The target was an ADP-ribosyl-(dinitrogen reductase) hydrolase from Pseudomonadota.

Target sequence: MTQPQDNEPRFVISPKILAKLNEKHAVTEQEVIECFYNSDDGDDLEDTREQHQTLPPTLWFLAYTDKGRLLKVCFVFQEEKQTFYVKSAYEPNTAEITLFNALTGKDYYY

Starting nanobody, numbered sequentially along the chain: EVQLLESGGGEVQPGGSLRLSCAASGFTVEDYIMSWYRQAPGKQREWVSVILETGKIYYAESVKGRFTISRDNAKNTLYLQMSSLRAEDTAVYYCARIQPGEDGKYEVSWGQGTLVTVKP

In silico complex, binder last:
């Protein structure tokens, strides 16, 4: 069984979050992993809500799974551990697609 | 209570112009992401333009150069100036306020819509 060892990112999805993704959004761990690999570098957006500015900040992006399902993925990156901590993933609504396309110049749609 | 009241829709000839207005109450338009969307019969609702809290403005490629979004903070009103109208611009146009929700999702408050018809 081959494991990522060189420059591959590390991902953490806690059992509690994974259960929520599966139960509430019908999103699998594999779909989240596909989204990280299918996203363009540098297109991450901050969650800039006044009350929720965290350190490290929560970031999000849109990407398609390998089968073409559009997902929004929310995460925190901790530099000390070089690890992405997944906070949520679900099909984006119209507002989230609008904001992402406007800010990144991409043309996502579902 | 948040309310968005659109006006200014109607029939227009190709190449014509219309200005849509969205009078807002219950919040200050300057403090929120404000947007125009449209929905043609049988199609999904699509975004047209957005103005961020910072004042940065973005347009869908299909309307760029023809439509101008603006806001009048003294009147608490969002505008969409439409020019060089085409048949494919026929749609119900919706004013929208976009805001972060409690679960980290963005939410949309919609107006009732105003119909724009571009006659052939």
């Amino acid at each position: 069984m081959t494991q990522p060892q060189d420059n591959e990112p590390r991902f953490v999805i806690s059992p509690k979050i994974l259960a929520k993704l599966n139960e509430k959004h019908a999103v699998t761990e594999q779909e989240v992993i596909e989204c990280f690999y299918n996203s363009d570098d540098g297109d991450d957006l901050e969650d800039t809500r006044e009350q929720h500015q965290t350190l490290p900040p929560t970031l999000w992006f849109l990407a398609y799974t390998d089968k073409g399902r559009l997902l929004k993925v929310c995460f925190v990156f901790q530099e000390e551990k070089q690890t992405f901590y997944v906070k949520s993933a679900y099909e984006p609504n119209t507002a989230e697609i609008t904001l992402f396309n406007a800010l990144t110049g991409k043309d996502y749609y579902y | 209570e948040v309310q968005l009241l659109e006006s200014g829709g109607g029939e227009v000839q190709p190449g014509g112009s219309l200005r849509l207005s969205c009078a807002a109450s219950g919040f200050t338009v300057e403090d929120y992401i404000m947007s125009w969307y449209r929905q043609a019969p049988g199609k999904q609702r699509e975004w047209v333009s957005v103005i961020l809290e910072t004042g940065k403005i973005y347009y869908a490629e299909s309307v760029k150069g023809r439509f101008t979004i603006s806001r009048d903070n003294a009147k608490n009103t969002l505008y969409l100036q439409m020019s060089s109208l085409r048949a494919e611009d026929t749609a119900v146009y919706y004013c929208a306020r976009i805001q972060p929700g409690e679960d980290g999702k963005y939410e949309v408050s919609w107006g009732q819509g105003t119909l724009v018809t571009v006659k052939p």

All structures and effects described here are computed predictions, untested by experiment.

The first mutant carried Ile33→Leu in the binder's CDR1, where isoleucine rested against target Leu99. Compared with the starting design, the first incumbent, it was predicted to reduce affinity. No reliable binding pose emerged. Since both side chains are hydrophobic and equal in size, isoleucine's branching probably mattered.

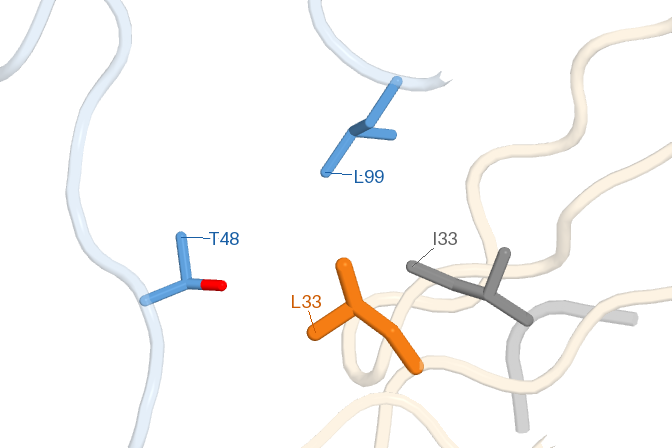
Ile33→Leu near target Thr48 and Leu99, with the old side chain gray, the new one orange and target residues blue. In every panel, a dashed line is a polar contact in that particular model; the discussion ignores those that don't recur across predictions.

Tyr58→Thr replaced a CDR2 ring that lay against Ala102 and Leu103 on a target helix. With it, the modelled association seemed to deteriorate. The binder's placement became uncertain, perhaps because threonine was too short to cover this hydrophobic patch.

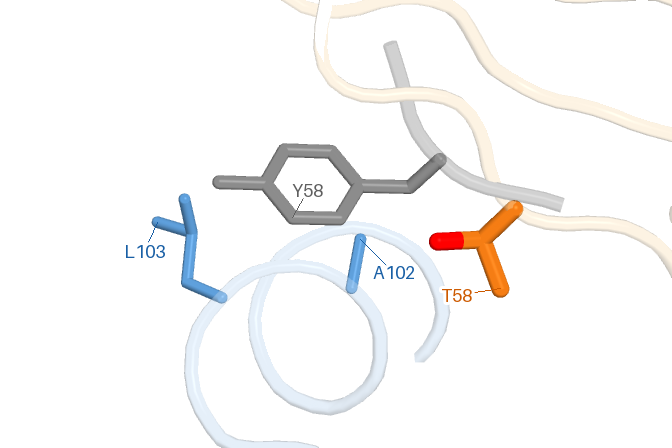
Tyr58→Thr beside target Ala102 and Leu103.

Tyr106→Asn changed a CDR3 residue that packed against target Glu96 and Leu99 and made backbone hydrogen bonds to Asn93 and Glu96. The predicted complex weakened. There was no dependable pose to inspect, but asparagine offers the same backbone groups, so losing the ring was the likelier cause.

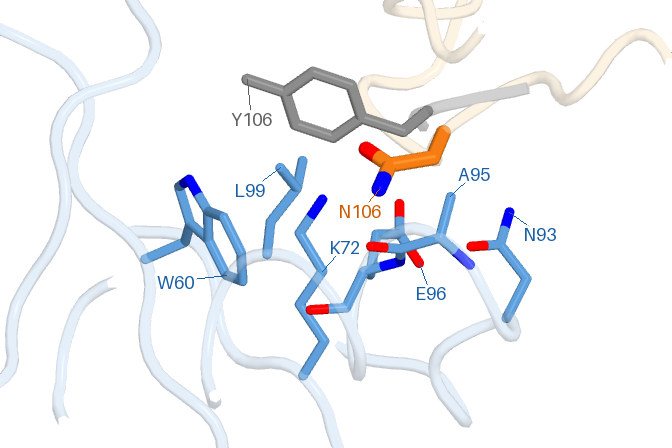
Tyr106→Asn, overlaid on the earlier pose, near target Trp60, Asn93, Glu96 and Leu99.

Pro100→Ser altered the CDR3 proline that leaned on target Arg49. This mutant was a weaker predicted binder than the incumbent, and it could not be placed with confidence. Proline restricts the backbone, so serine may have loosened the loop as well as giving up some packing.

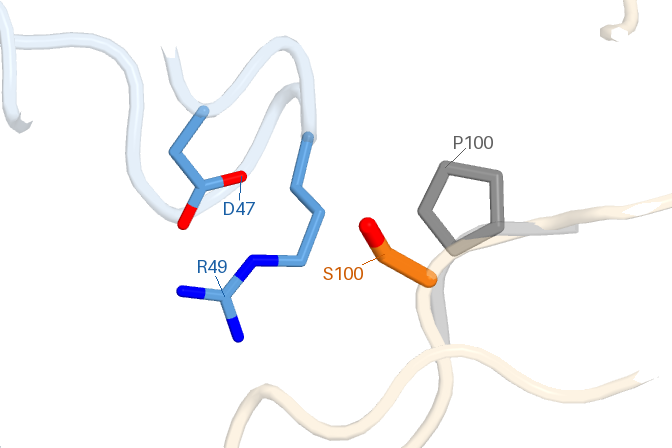
Pro100→Ser near target Asp47 and Arg49.

Lys105→Tyr put a ring where a CDR3 lysine lay against target Tyr90. Predicted affinity was compromised. The binding geometry was left unresolved, although the loss of lysine's positive charge or flexibility was a plausible cause.

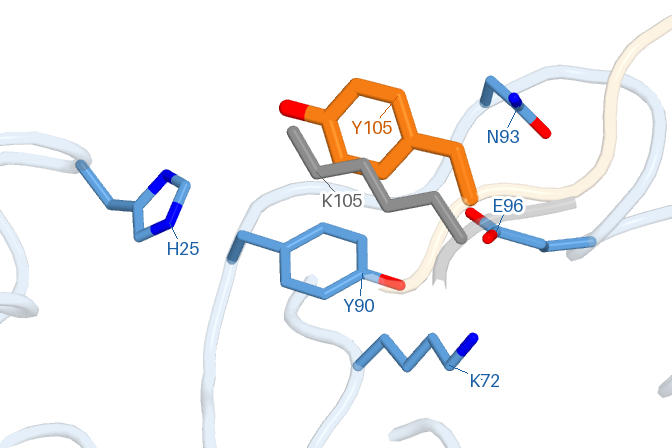
Lys105→Tyr among target Lys72, Tyr90, Asn93 and Glu96.

Lys105→Ile exchanged the same lysine, on target Tyr90, for a branched hydrophobic residue. It was predicted to lower affinity relative to the incumbent, and again no trustworthy pose appeared. Hydrophobic surface alone apparently could not replace a long, charged side chain.

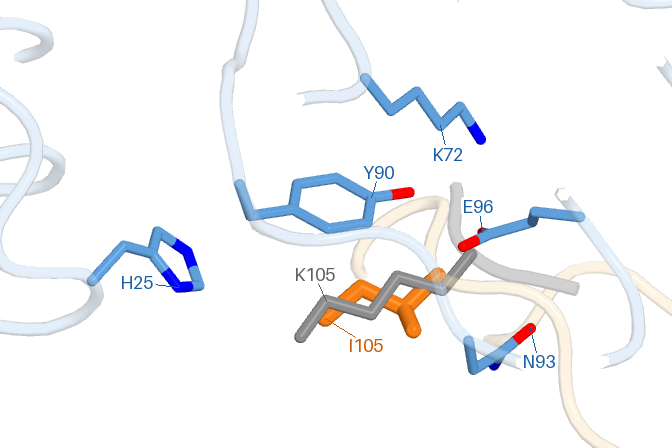
Lys105→Ile among target Lys72, Tyr90, Asn93 and Glu96.

Asp103→Gly removed a CDR3 side chain that had no consistent contact with the target. The modelled association seemed to improve, and this mutant became the incumbent. Gly103 only grazed target Tyr90, so contacts did not explain the gain. Glycine may have let the loop turn more easily, or shedding the negative charge may have helped.

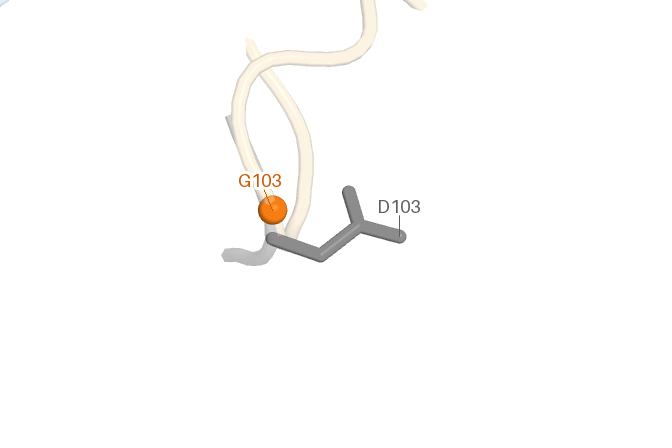
Asp103→Gly, with no target residue close enough to be drawn.

On the Gly103 background, Tyr106→Trp enlarged the ring that sat against target Glu96 and Leu99, at a position whose backbone bonded to Asn93 and Glu96. Owing to this substitution, the predicted complex weakened sharply. No convincing pose was found; the larger indole may not have fitted with the loop as it then stood.

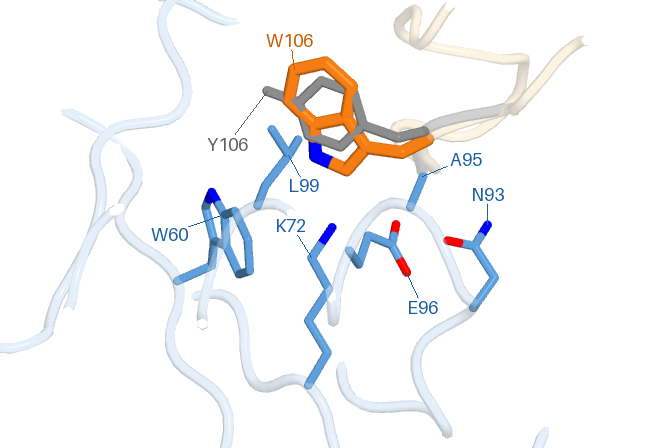
Tyr106→Trp, overlaid on the earlier pose, near target Trp60, Asn93, Glu96 and Leu99.

Gly104→Phe added an aromatic side chain to a CDR3 position whose only contact was a backbone hydrogen bond to target Lys72. The mutant was a far stronger predicted binder and took over as incumbent, carrying Asp103→Gly/Gly104→Phe.

The new ring nestled against target His52, Thr58, Cys74, Lys87 and Ser88, while its backbone kept the bond to Lys72 and added bonds to Arg49 and Tyr90. The backbone of binder Gly103 also bonded to target Arg49, although binder Pro100 lost its packing there. Phenylalanine probably filled a vacant hollow between the target's strands and loops, anchoring CDR3 where its backbone could find polar partners.

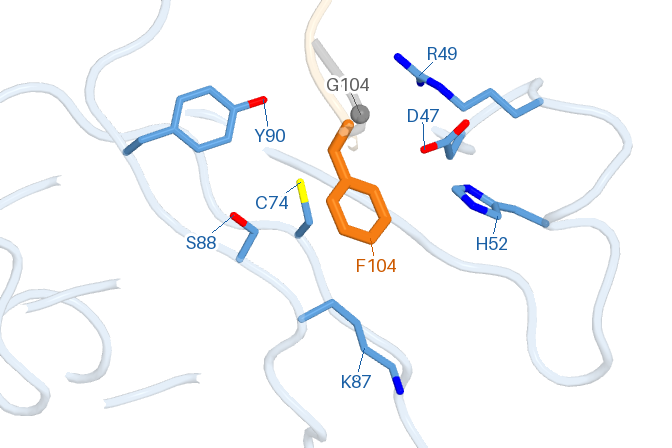
Gly104→Phe among target Arg49, His52, Cys74, Lys87, Ser88 and Tyr90.

Tyr106→Trp was then made with Phe104 present, the tyrosine still contacting target Asn93, Glu96 and Leu99. Predicted affinity was essentially unaltered, and the incumbent kept its tyrosine. Tryptophan reproduced the packing and backbone bonds, and binder Pro100 returned to target Arg49. A better anchored loop may have tolerated a ring that had been costly before, a reminder that a substitution's effect can depend on its neighbors.

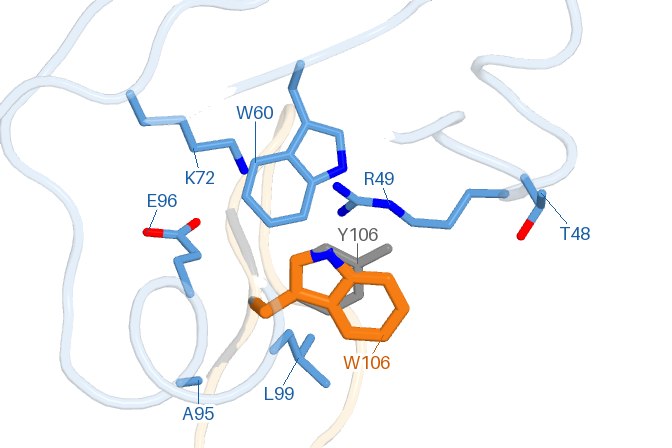
Tyr106→Trp near target Arg49, Trp60, Glu96 and Leu99.

Ile98→Ser placed a small polar residue at the base of CDR3, where the incumbent's isoleucine packed against target Leu99. It was predicted to reduce affinity greatly. The binder had no well-defined placement, plausibly because serine could not supply the hydrophobic bulk that seated it on the helix.

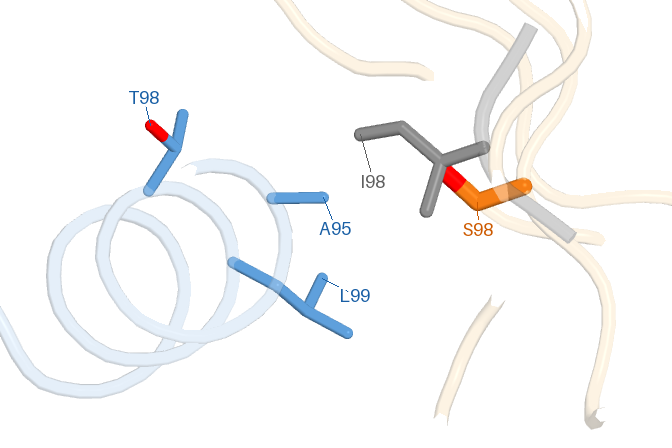
Ile98→Ser facing target Ala95, Thr98 and Leu99.

Glu107→Asn shortened and neutralized a CDR3 residue that just brushed target Ala95. The modelled association seemed to hold, and the incumbent stayed. Asparagine made only glancing contact with target Asn93 and Ala95, while binder Pro100 regained its packing on Arg49. The charge at this peripheral position appeared to contribute little.

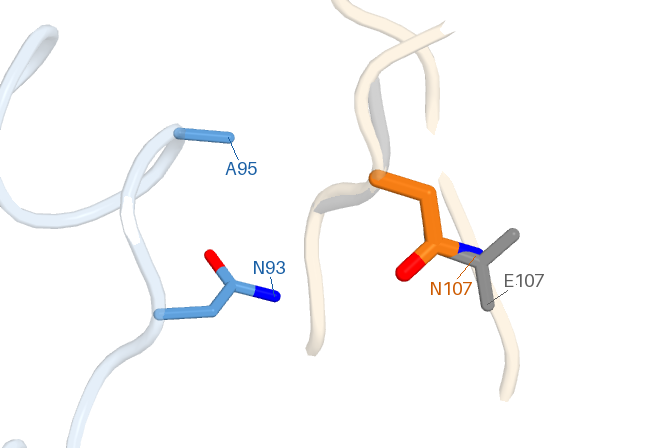
Glu107→Asn near target Asn93 and Ala95.

Lys105→Arg swapped one positive side chain for another. The lysine now packed against target Tyr90 and made backbone hydrogen bonds to Arg49 and Tyr90. With arginine the predicted complex strengthened, and the substitution joined Gly103 and Phe104 in the incumbent.

Arg105 gave up the backbone bond to Tyr90 but kept the other contacts, adding a salt bridge with target Glu96 and a hydrogen bond to the backbone of Glu91. Binder Pro100 also settled back onto Arg49. Arginine's longer reach and broad guanidinium group probably let it engage acceptors that lysine had missed.

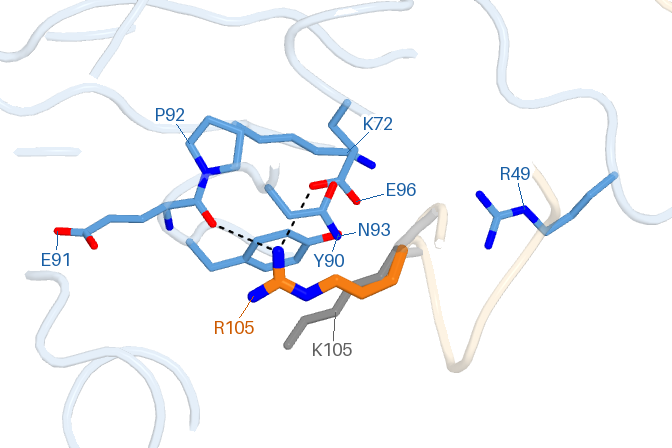
Lys105→Arg among target Arg49, Tyr90, Glu91 and Glu96.

Ile98→Val trimmed one carbon from the side chain resting on target Leu99. This mutant was a much weaker predicted binder than the incumbent. Valine no longer reached Leu99 and merely skimmed Ala95. Together with the serine result, this suggested that the position needed isoleucine's length as well as its hydrophobicity.

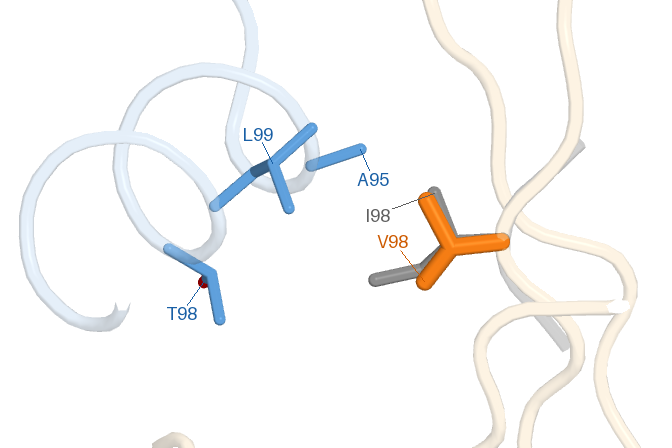
Ile98→Val facing target Ala95, Thr98 and Leu99.

Glu107→Tyr introduced a ring in place of the glutamate that lightly touched target Ala95. Predicted affinity was severely compromised. The tyrosine made faint contact with target Glu46 and Pro57, a different part of the surface, hinting that the binder had shifted. Since asparagine had been tolerated, bulk was a likelier culprit than the lost charge.

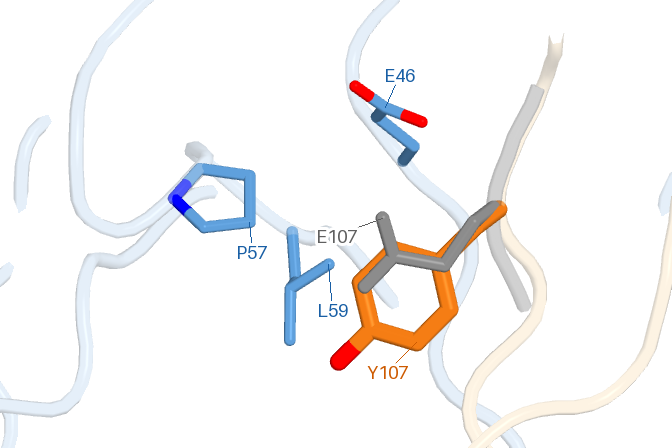
Glu107→Tyr near target Glu46, Pro57 and Leu59, with the earlier binder overlaid on the new pose.

Tyr58→Phe removed the hydroxyl from the CDR2 ring covering target Ala102 and Leu103. It was predicted to preserve affinity, and was not carried forward. Phenylalanine packed against the same residues. Set beside the threonine result, this implied that the ring did the work and the hydroxyl was dispensable.

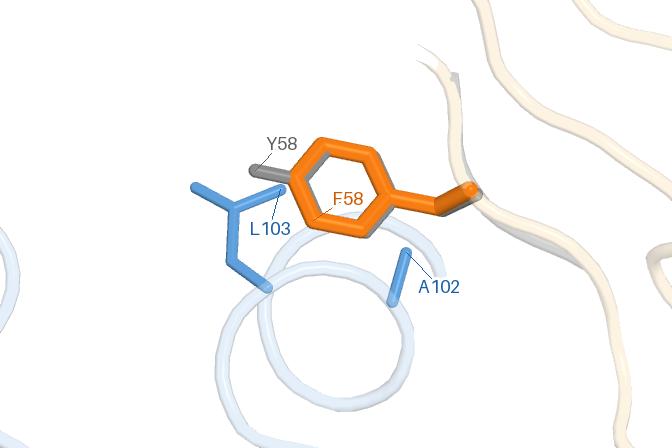
Tyr58→Phe beside target Ala102 and Leu103.

Arg105→Asp reversed the charge of the residue that paired with target Glu96, lay on Tyr90 and hydrogen-bonded to Arg49 and Glu91. The modelled association seemed to deteriorate, so arginine stayed. Aspartate still packed against Tyr90 and made backbone bonds to Arg49 and Tyr90, but the salt bridge and the Glu91 bond were gone. A short acid presumably could not replace either, and may have been repelled by Glu96.

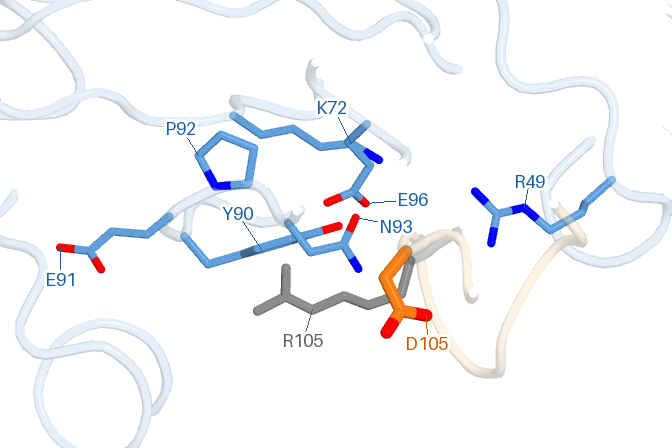
Arg105→Asp among target Arg49, Tyr90, Glu91 and Glu96.

The best design overall was Asp103→Gly/Gly104→Phe/Lys105→Arg, predicted to bind far more strongly than the starting nanobody.

Final sequence: EVQLLESGGGEVQPGGSLRLSCAASGFTVEDYIMSWYRQAPGKQREWVSVILETGKIYYAESVKGRFTISRDNAKNTLYLQMSSLRAEDTAVYYCARIQPGEGFRYEVSWGQGTLVTVKP

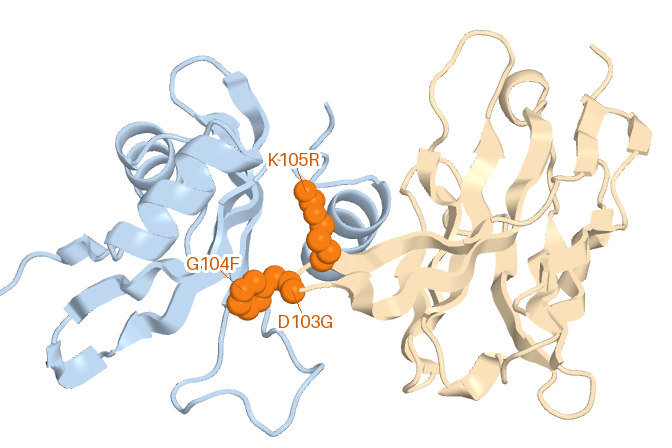
The final complex, with the target pale blue, the binder pale orange and the side chains changed by Asp103→Gly/Gly104→Phe/Lys105→Arg as orange spheres.

For this target, the predictions favored a binder that anchored CDR3 against the strands and loops while covering the nearby helix. The anchor was phenylalanine at binder position 104, which in the final design met target Thr58, Cys74, Lys87 and Ser88. Beside it, glycine was preferred to aspartate at 103, and a long, positive arginine at 105 lay on target Tyr90 and reached Glu91 and Glu96. The backbone of this stretch hydrogen-bonded to target Arg49, which binder Pro100 also packed against.

On the helix, the predictions favored closely fitted hydrophobic side chains: isoleucines at binder positions 33 and 98 and an aromatic ring at 106 around target Leu99, plus tyrosine or phenylalanine at 58 over Ala102 and Leu103. Tyrosine was the safer ring at 106, since tryptophan was tolerated only once Phe104 was present. Binder Tyr37, Trp47, Val108 and Trp110 also lined the helix but were never varied. The binder changes they disfavored were shrinking 58, 98 or 106, altering the branching at 33, trading proline for serine at 100, removing the positive charge at 105, and adding a bulky ring at 107.